Researcher: The target is the ribonuclease E inhibitor RraB from Motilimonas: MNMESIPKDADGMSLINLREHGSNLSKPMEIDFFVAVPNPEIGALLKPLIEPLGFECSLEQDEETSDWTLYCFILVIPAYATIIDIQKRLNDISNPYGAKSDGWGTFGNASLAGELFKADS

The starting nanobody, numbered sequentially along its chain, is: EVQLVESGGGLVQAGESLRLSCAASGSTSGIAKMGWYRQPPGKQREGVAAISINGRTTYAESVKGRFAISKANAKNTVYLQMNSLRPEDTAVYYCKVLKGSDPYWGQGTQVTVSS

Co-folded model of the target and the binder:
């Protein structure tokens, strides 16, 4: 058996739920990774450091909390290890600037074709 | 904490068009992505189209070239223009938004395409 066994932590349960709702975890999926930043200047600094790794980034302010988030979009095959590795890498880049990886989300890929920035690296 | 109001469904003939709307209200900060799923009779929900906070779009292969997703940021509203409708597009269409990592779903609107 090669592994359909996904760890049942928070990241693993998200992947299991995606599969149960029709997503194909063996195919590319657009995933939004979040980086919490202390201010927009740090967000603007981090964007050019992160984008060359294959992301498209968008710095946005939450209208209610005034918090800043750098949204990092990427097309990847969402293996559990890949999701964990990306979050670690975003932390490694971000932590020196007082920013941190703050989770991820996806619309899934149940029948979706990507018009993604996969060639932008 | 996010409320989604869908509109625009109905009964149409093959080849005709419909436009779906979904307005998000309540605690709408942090919405990263908006879009549509559909559930054909007797089948699982499947993705139709999505639009990201920066405007990038994705489409199901079966609707590419016929459907167009767009949004009005000031109104937290997403639209699905559905052209050249076919009987196989018959489904309940659900608005979906992602607020951070958390998905929110609308109640669904029926689209029925008769031959």
């Amino acid at each position: 058996m090669n592994m359909e066994s996904i760890p049942k932590d928070a990241d693993g349960m998200s992947l299991i739920n995606l599969r149960e709702h029709g997503s194909n975890l063996s195919k590319p999926m657009e995933i939004d990774f979040f980086v919490a930043v202390p201010n927009p200047e740090i967000g603007a600094l981090l964007k050019p450091l992160i984008e060359p790794l294959g992301f498209e980034c968008s710095l946005e302010q939450d209208e209610e909390t005034s918090d800043w988030t750098l949204y990092c979009f990427i097309l990847v095959i969402p293996a559990y290890a890949t999701i964990i590795d990306i979050q670690k890498r975003l932390n490694d880049i971000s932590n020196p600037y007082g920013a941190k990886s703050d989770g991820w989300g996806t619309f899934g890929n149940a029948s979706l074709a990507g018009e993604l920035f996969k060639a932008d690296s | 904490e996010v409320q989604l109001v869908e509109s625009g469904g109905g009964l149409v003939q093959a080849g005709e068009s419909l436009r779906l709307s979904c307005a998000a209200s309540g605690s709408t900060s942090g919405i990263a992505k908006m879009g549509w799923y559909r559930q054909p009779p007797g089948k699982q929900r499947e993705g139709v189209a999505a639009i990201s906070i920066n405007g990038r779009t994705t489409y199901a292969e079966s609707v590419k070239g016929r459907f167009a997703i767009s949004k009005a940021n000031a109104k937290n509203t997403v639209y699905l223009q559905m052209n050249s409708l076919r009987p196989e597009d018959t489904a309940v269409y659900y608005c979906k938004v992602l607020k951070g990592s958390d998905p929110y779903w609308g109640q669904g609107t029926q689209v029925t395409v008769s031959s």

Modeller: All structures and outcomes here are computed, and no statement about binding has been checked by experiment.

Researcher: The first candidate makes two edits to the nanobody, G35Y in CDR1 and S101W in CDR3. G35 grazes the target's F107, and S101 hydrogen-bonds to the backbone of its W104. What happens?

Modeller: The pair is predicted to be very harmful, and no reliable pose emerges. Two large rings may be hard to accommodate where small residues sat, but their effects can't be separated.

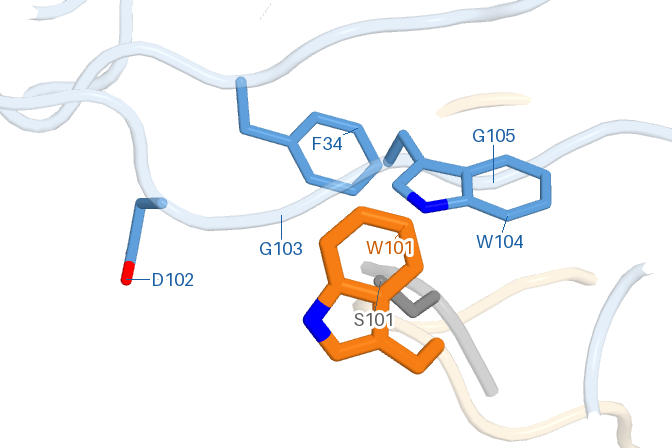
S101W laid onto the earlier pose near target F34, W104 and G105, with the old side chain gray, the new one orange and target residues blue. Here and below, any dashes link polar atoms that lie close in one sampled model; the description keeps to bonds found in a majority of the models.

Researcher: What about T58A in CDR2? The threonine only brushes the target's E30.

Modeller: That is predicted to be harmful. The pose shifts, and A58 and the binder's A50 settle against target F117. However, binder Y37 loses its hold on target F107, and binder R56 its salt bridge to target E56. Those losses probably outweigh the new packing.

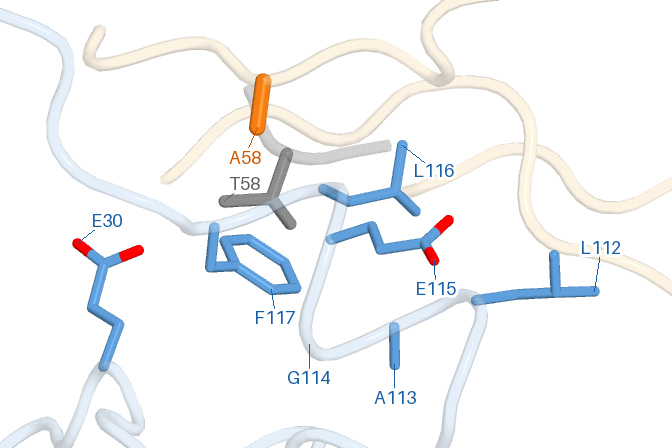
T58A with target E30, E115 and F117.

Researcher: Take A32N in CDR1 with L98F in CDR3. A32 rests on the target's Y71, and L98 on its T106 and F107.

Modeller: Together they are predicted to be severely harmful. With no dependable pose, I can only suggest that a polar amide or a rigid ring fits poorly where an aliphatic side chain met an aromatic one.

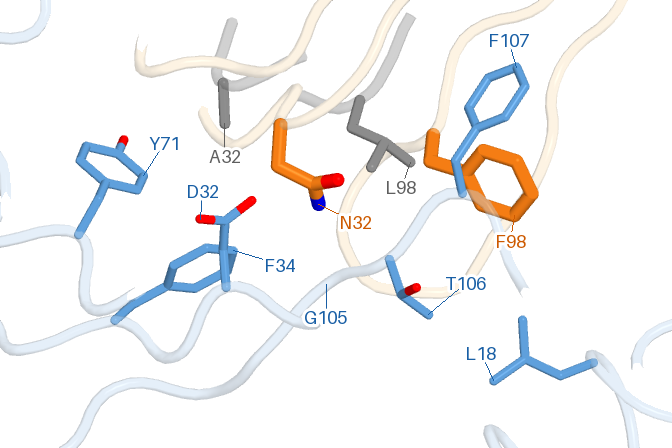
L98F and A32N with target Y71, T106 and F107.

Researcher: In CDR2, N54 hydrogen-bonds to target E56 and packs against S58 and F73, while Y59 skims target S111. How do N54F and Y59P fare?

Modeller: They are predicted to be very harmful, leaving the placement uncertain. Phenylalanine cannot make that hydrogen bond, and proline may distort the binder's strand. Either could be responsible.

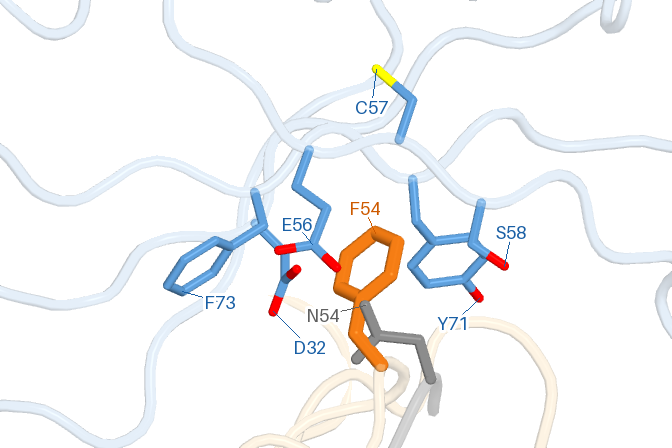
N54F with target E56, S58 and F73.

Researcher: Suppose we combine A32V, at the contact with target Y71, and N54D, at the hydrogen bond to target E56.

Modeller: This candidate is predicted to be harmful, again without a trustworthy pose. Valine adds a branch, and aspartate puts a negative charge near a glutamate, but neither edit is tested alone.

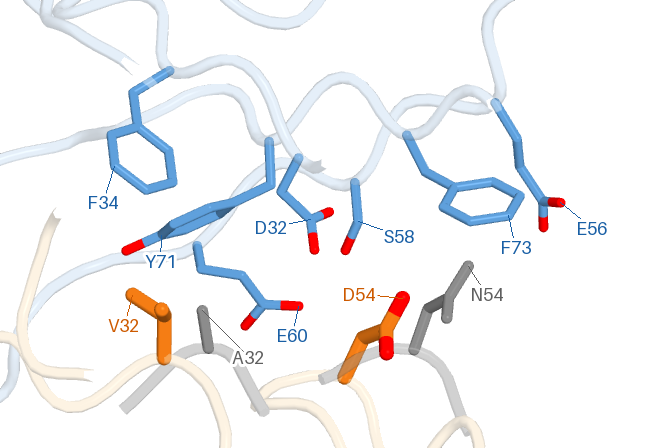
N54D and A32V with target E56, S58, Y71 and F73.

Researcher: Binder S29, in CDR1, hydrogen-bonds to target D62 and lies against E64. What if S29R joins G35H, beside target F107?

Modeller: The combination is predicted to be strongly harmful, and the binder finds no convincing position. Arginine looks like a natural partner for an acidic loop, but it may be too long here, or histidine may crowd position 35.

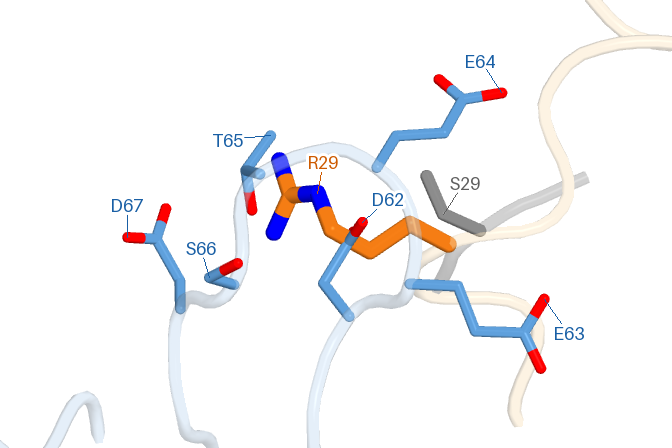
S29R laid onto the earlier pose beside target D62, E63 and E64.

Researcher: And G35F with G100W? G35 just reaches target F107, and G100, in CDR3, just reaches target F34.

Modeller: They are predicted to be harmful, with no reliable pose to inspect. Every ring tried at position 35 belongs to a candidate that loses ground. That suggests limited room, although a second edit is always present.

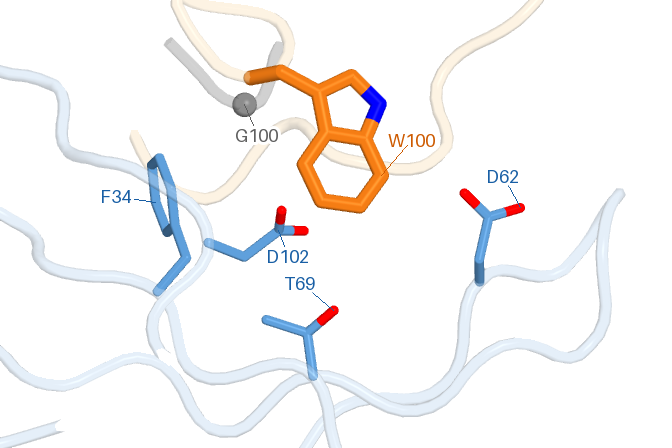
G100W laid onto the earlier pose near target F34 and D102.

Researcher: What does S101V do alone, replacing the serine that bonds to the backbone of target W104?

Modeller: Even this modest edit is predicted to be very harmful, and the pose becomes uncertain. Valine, like the earlier tryptophan, has no hydroxyl, so a small hydrogen-bonding side chain probably matters here.

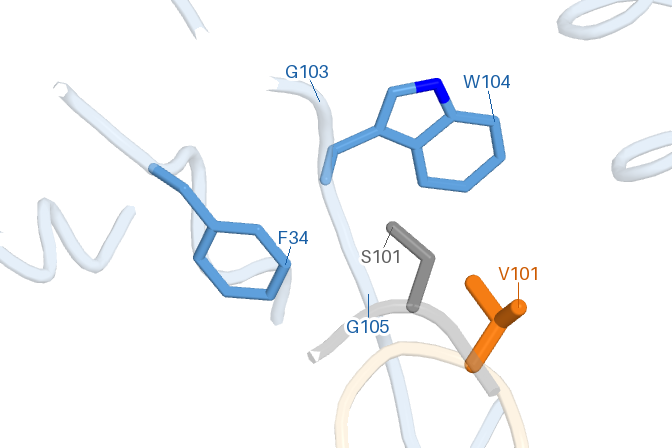
S101V with target F34, W104 and G105.

Researcher: Consider P103L in CDR3. The proline makes no lasting contact with the target.

Modeller: It is predicted to be very helpful, and this candidate becomes the working design. L103 packs against target F107, and in a shifted pose binder L98 also reaches target G105. Binder K33 loses its salt bridge to target D32, and Y37 its bond to the backbone of target F107. Covering that ring with leucine likely pays for both, and removing proline may also free the loop.

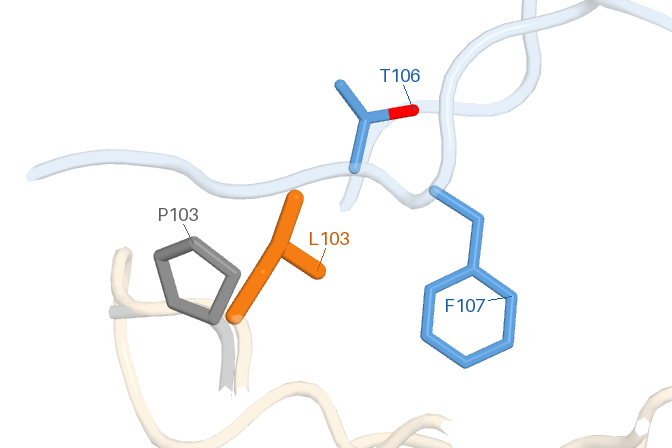
P103L with target T106 and F107.

Researcher: On that design, try S52A in CDR2 and G100R. S52 leans on target F73, while G100 lightly touches target F34 and G105.

Modeller: This pair is predicted to be helpful, so both edits enter the working design. R100 lies against target F34, salt-bridges to D102 and hydrogen-bonds to that residue's backbone. A52 has no stable contact, while binder T28 gains a bond to target E64 and T58 meets target F117. Arginine's long stem and charged tip plausibly suit an aromatic beside an acid, though the pair shares the credit.

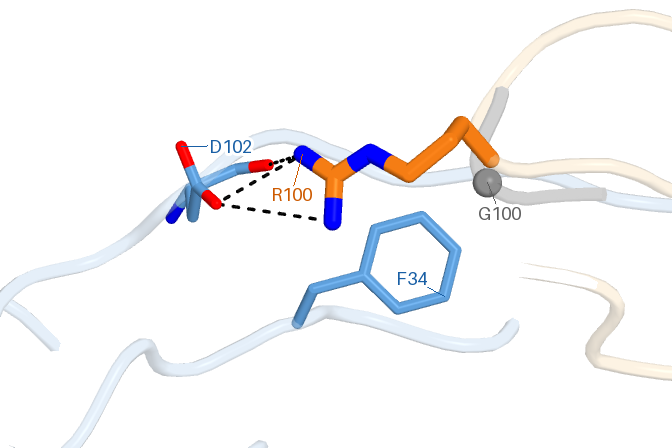
G100R with target F34 and D102.

Researcher: How about T57A in CDR2 with L98I? T57 has no regular partner, and L98 covers target G105, T106 and F107.

Modeller: The candidate is predicted to be very harmful. A57 hardly reaches target F117, and I98 keeps T106 and F107 but leaves G105. The pose moves, and despite some new CDR2 contacts, binder L103 comes off target F107 and T58 off F117. Isoleucine's branch near the backbone may disturb the fit, but T57A could contribute too.

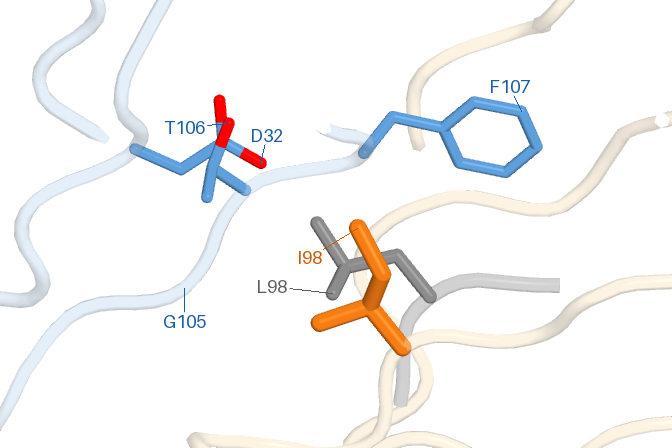
L98I with target G105, T106 and F107.

Researcher: Binder I53, in CDR2, packs on target E60 and Y71. K96, in CDR3, lies against target F107 and bonds to its backbone. What of I53L with K96S?

Modeller: A large setback: they are predicted to be very harmful. L53 keeps E60 but loses Y71, and S96 still touches F107 without the hydrogen bond. Isoleucine's shape and lysine's reach may each matter.

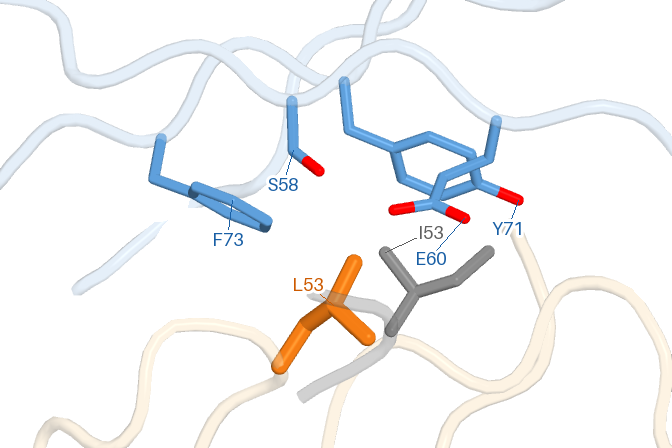
I53L with target E60, Y71 and F73.

Researcher: Now N54I with R100Y. In the working design N54 touches target S58, and R100 engages target F34 and D102.

Modeller: These edits are predicted to be harmful. I54 spreads across target E56, S58 and F73, while Y100 keeps F34 but gives up D102. CDR1 also trades contacts, losing bonds from T28 and G30 to target E64 and D62. The extra packing apparently doesn't replace those polar links.

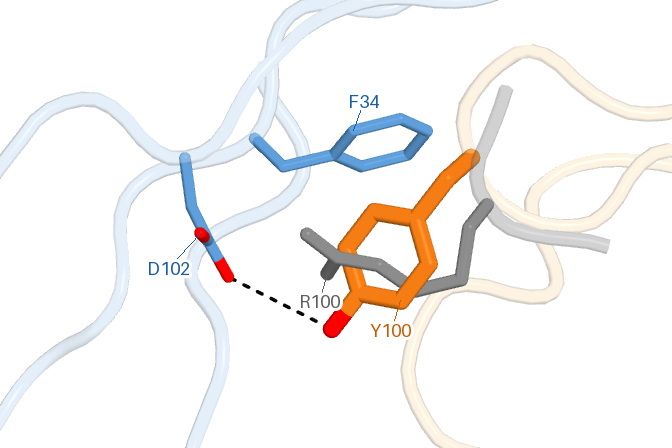
R100Y with target F34 and D102.

Researcher: What about L98Y by itself, where leucine sits on target G105, T106 and F107?

Modeller: It is predicted to be harmful, even though Y98 keeps those partners and adds a hydrogen bond to target D32. Binder S29 gains a bond to target E63, but T28 and G30 lose theirs to E64 and D62. The larger ring may nudge the binder enough to loosen CDR1.

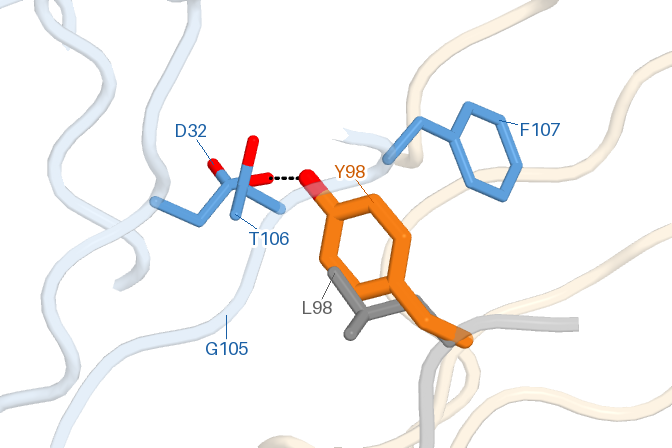
L98Y with target D32, G105, T106 and F107.

Researcher: K33, in the binder's CDR1, forms a salt bridge with target E30 and packs against F107. How does K33W compare?

Modeller: Tryptophan is predicted to be very harmful there. It touches both residues but cannot form the salt bridge. The pose shifts, and the same T28 and G30 bonds disappear. This acidic patch seems to need a positive charge.

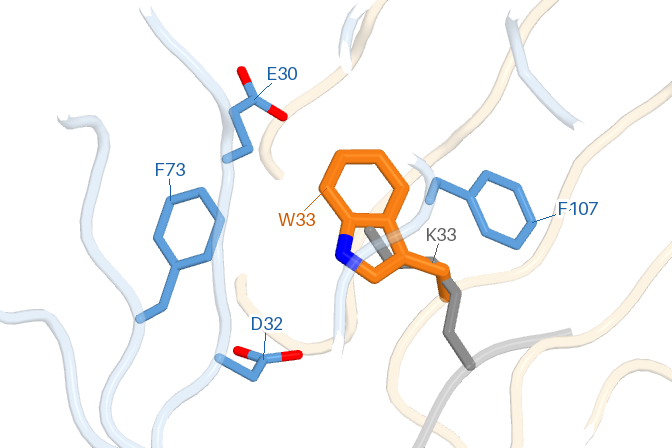
K33W with target E30, D32 and F107.

Researcher: Take N54D together with T58K. N54 rests on target S58, and T58 on target F117.

Modeller: The two are predicted to be helpful, and the working design takes both. K58 packs against target L112, E115 and F117 and hydrogen-bonds to the backbones of L112 and E115. D54 touches target S58 and F73. Binder K33 regains target D32 and reaches F117, and framework G47 bonds to target S111, although Y37 leaves F107. Lysine's reach to the backbone carbonyls is a plausible cause, but it isn't isolated. Notice that N54D also appeared in a harmful pair, so a pair's outcome needn't apply to each member.

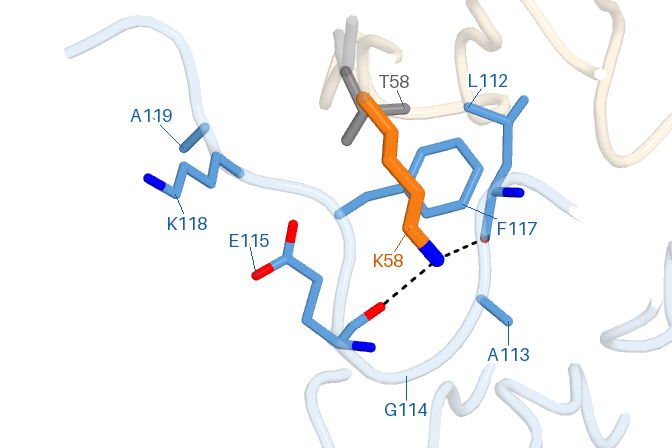
T58K with target L112, E115 and F117.

Researcher: And R100I? The arginine currently holds target D102 through a salt bridge and a backbone hydrogen bond.

Modeller: On its own, that edit is predicted to be very harmful. I100 packs on target F34 but loses D102, and neighbouring binder S101 loses its bond to target W104. As with tyrosine, hydrophobic contact appears to be a poor substitute for charge pairing.

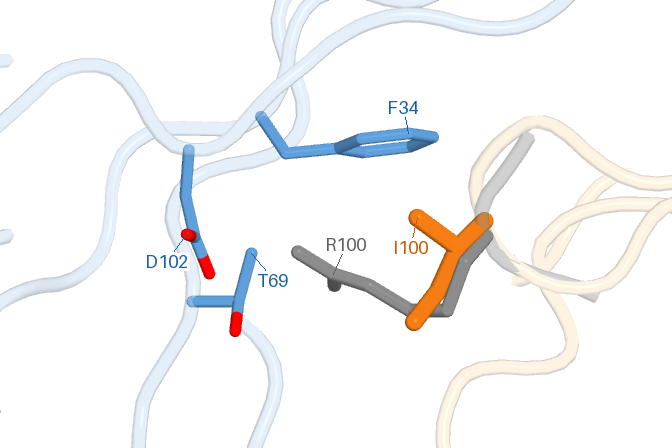
R100I with target F34 and D102.

Researcher: What happens with S29L? Binder S29 now hydrogen-bonds to target D62, and both packs against E64 and makes a backbone bond with it.

Modeller: Leucine is predicted to be very harmful. It finds no steady partner, binder G30 loses its bond to target D62, and binder D54 ends up near the like-charged target E56. Some contacts form elsewhere, but a small polar residue seems to fit this loop best, which agrees with the arginine candidate.

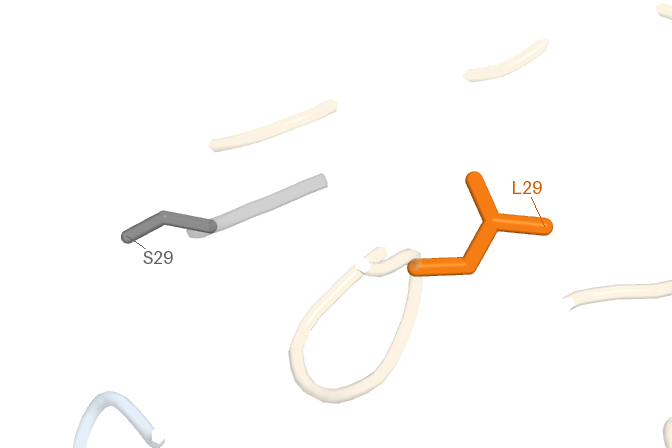
S29L, with the previous binder laid onto the new pose and no target residues drawn.

Researcher: Which design comes out best overall?

Modeller: The one carrying S52A, N54D, T58K, G100R and P103L. Its modelled interface is confident, and it is predicted to be far better than the start. Its sequence is: EVQLVESGGGLVQAGESLRLSCAASGSTSGIAKMGWYRQPPGKQREGVAAIAIDGRTKYAESVKGRFAISKANAKNTVYLQMNSLRPEDTAVYYCKVLKRSDLYWGQGTQVTVSS

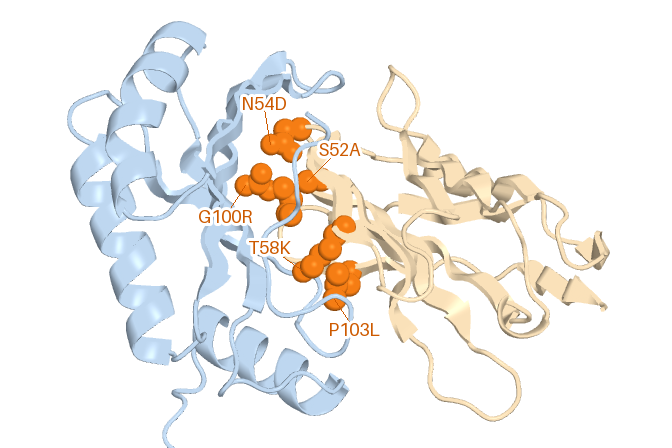
The whole final complex, with the target pale blue, the binder pale orange and side chains that differ from the start as orange spheres.

Researcher: So what does this target want from a binder?

Modeller: The predictions favor aliphatic packing around the target's F107, from binder L98, L103 and A50 and the stems of K33 and K96. Binder A32 and I53 cover target Y71, while A52, D54 and R56 meet target F73.

Around that packing, they favor long, positive side chains with specific partners. Binder K33 pairs with target E30 and D32, R56 with E56, and R100 with D102. Binder K96 and K58 reach the target's backbone, at F107 and at L112 and E115 respectively, and K58 also lies against F117.

They also favor small polar residues at binder positions 29 and 101. S29 and its CDR1 neighbours hold the target's D62 and E64, and S101 bonds to the backbone of its W104.

They argue against replacing those serines, K33 or R100 with hydrophobic residues, against aromatics at binder position 98 and, less certainly, against rings at 35. A new local contact is often not worth having if existing hydrogen bonds elsewhere are lost.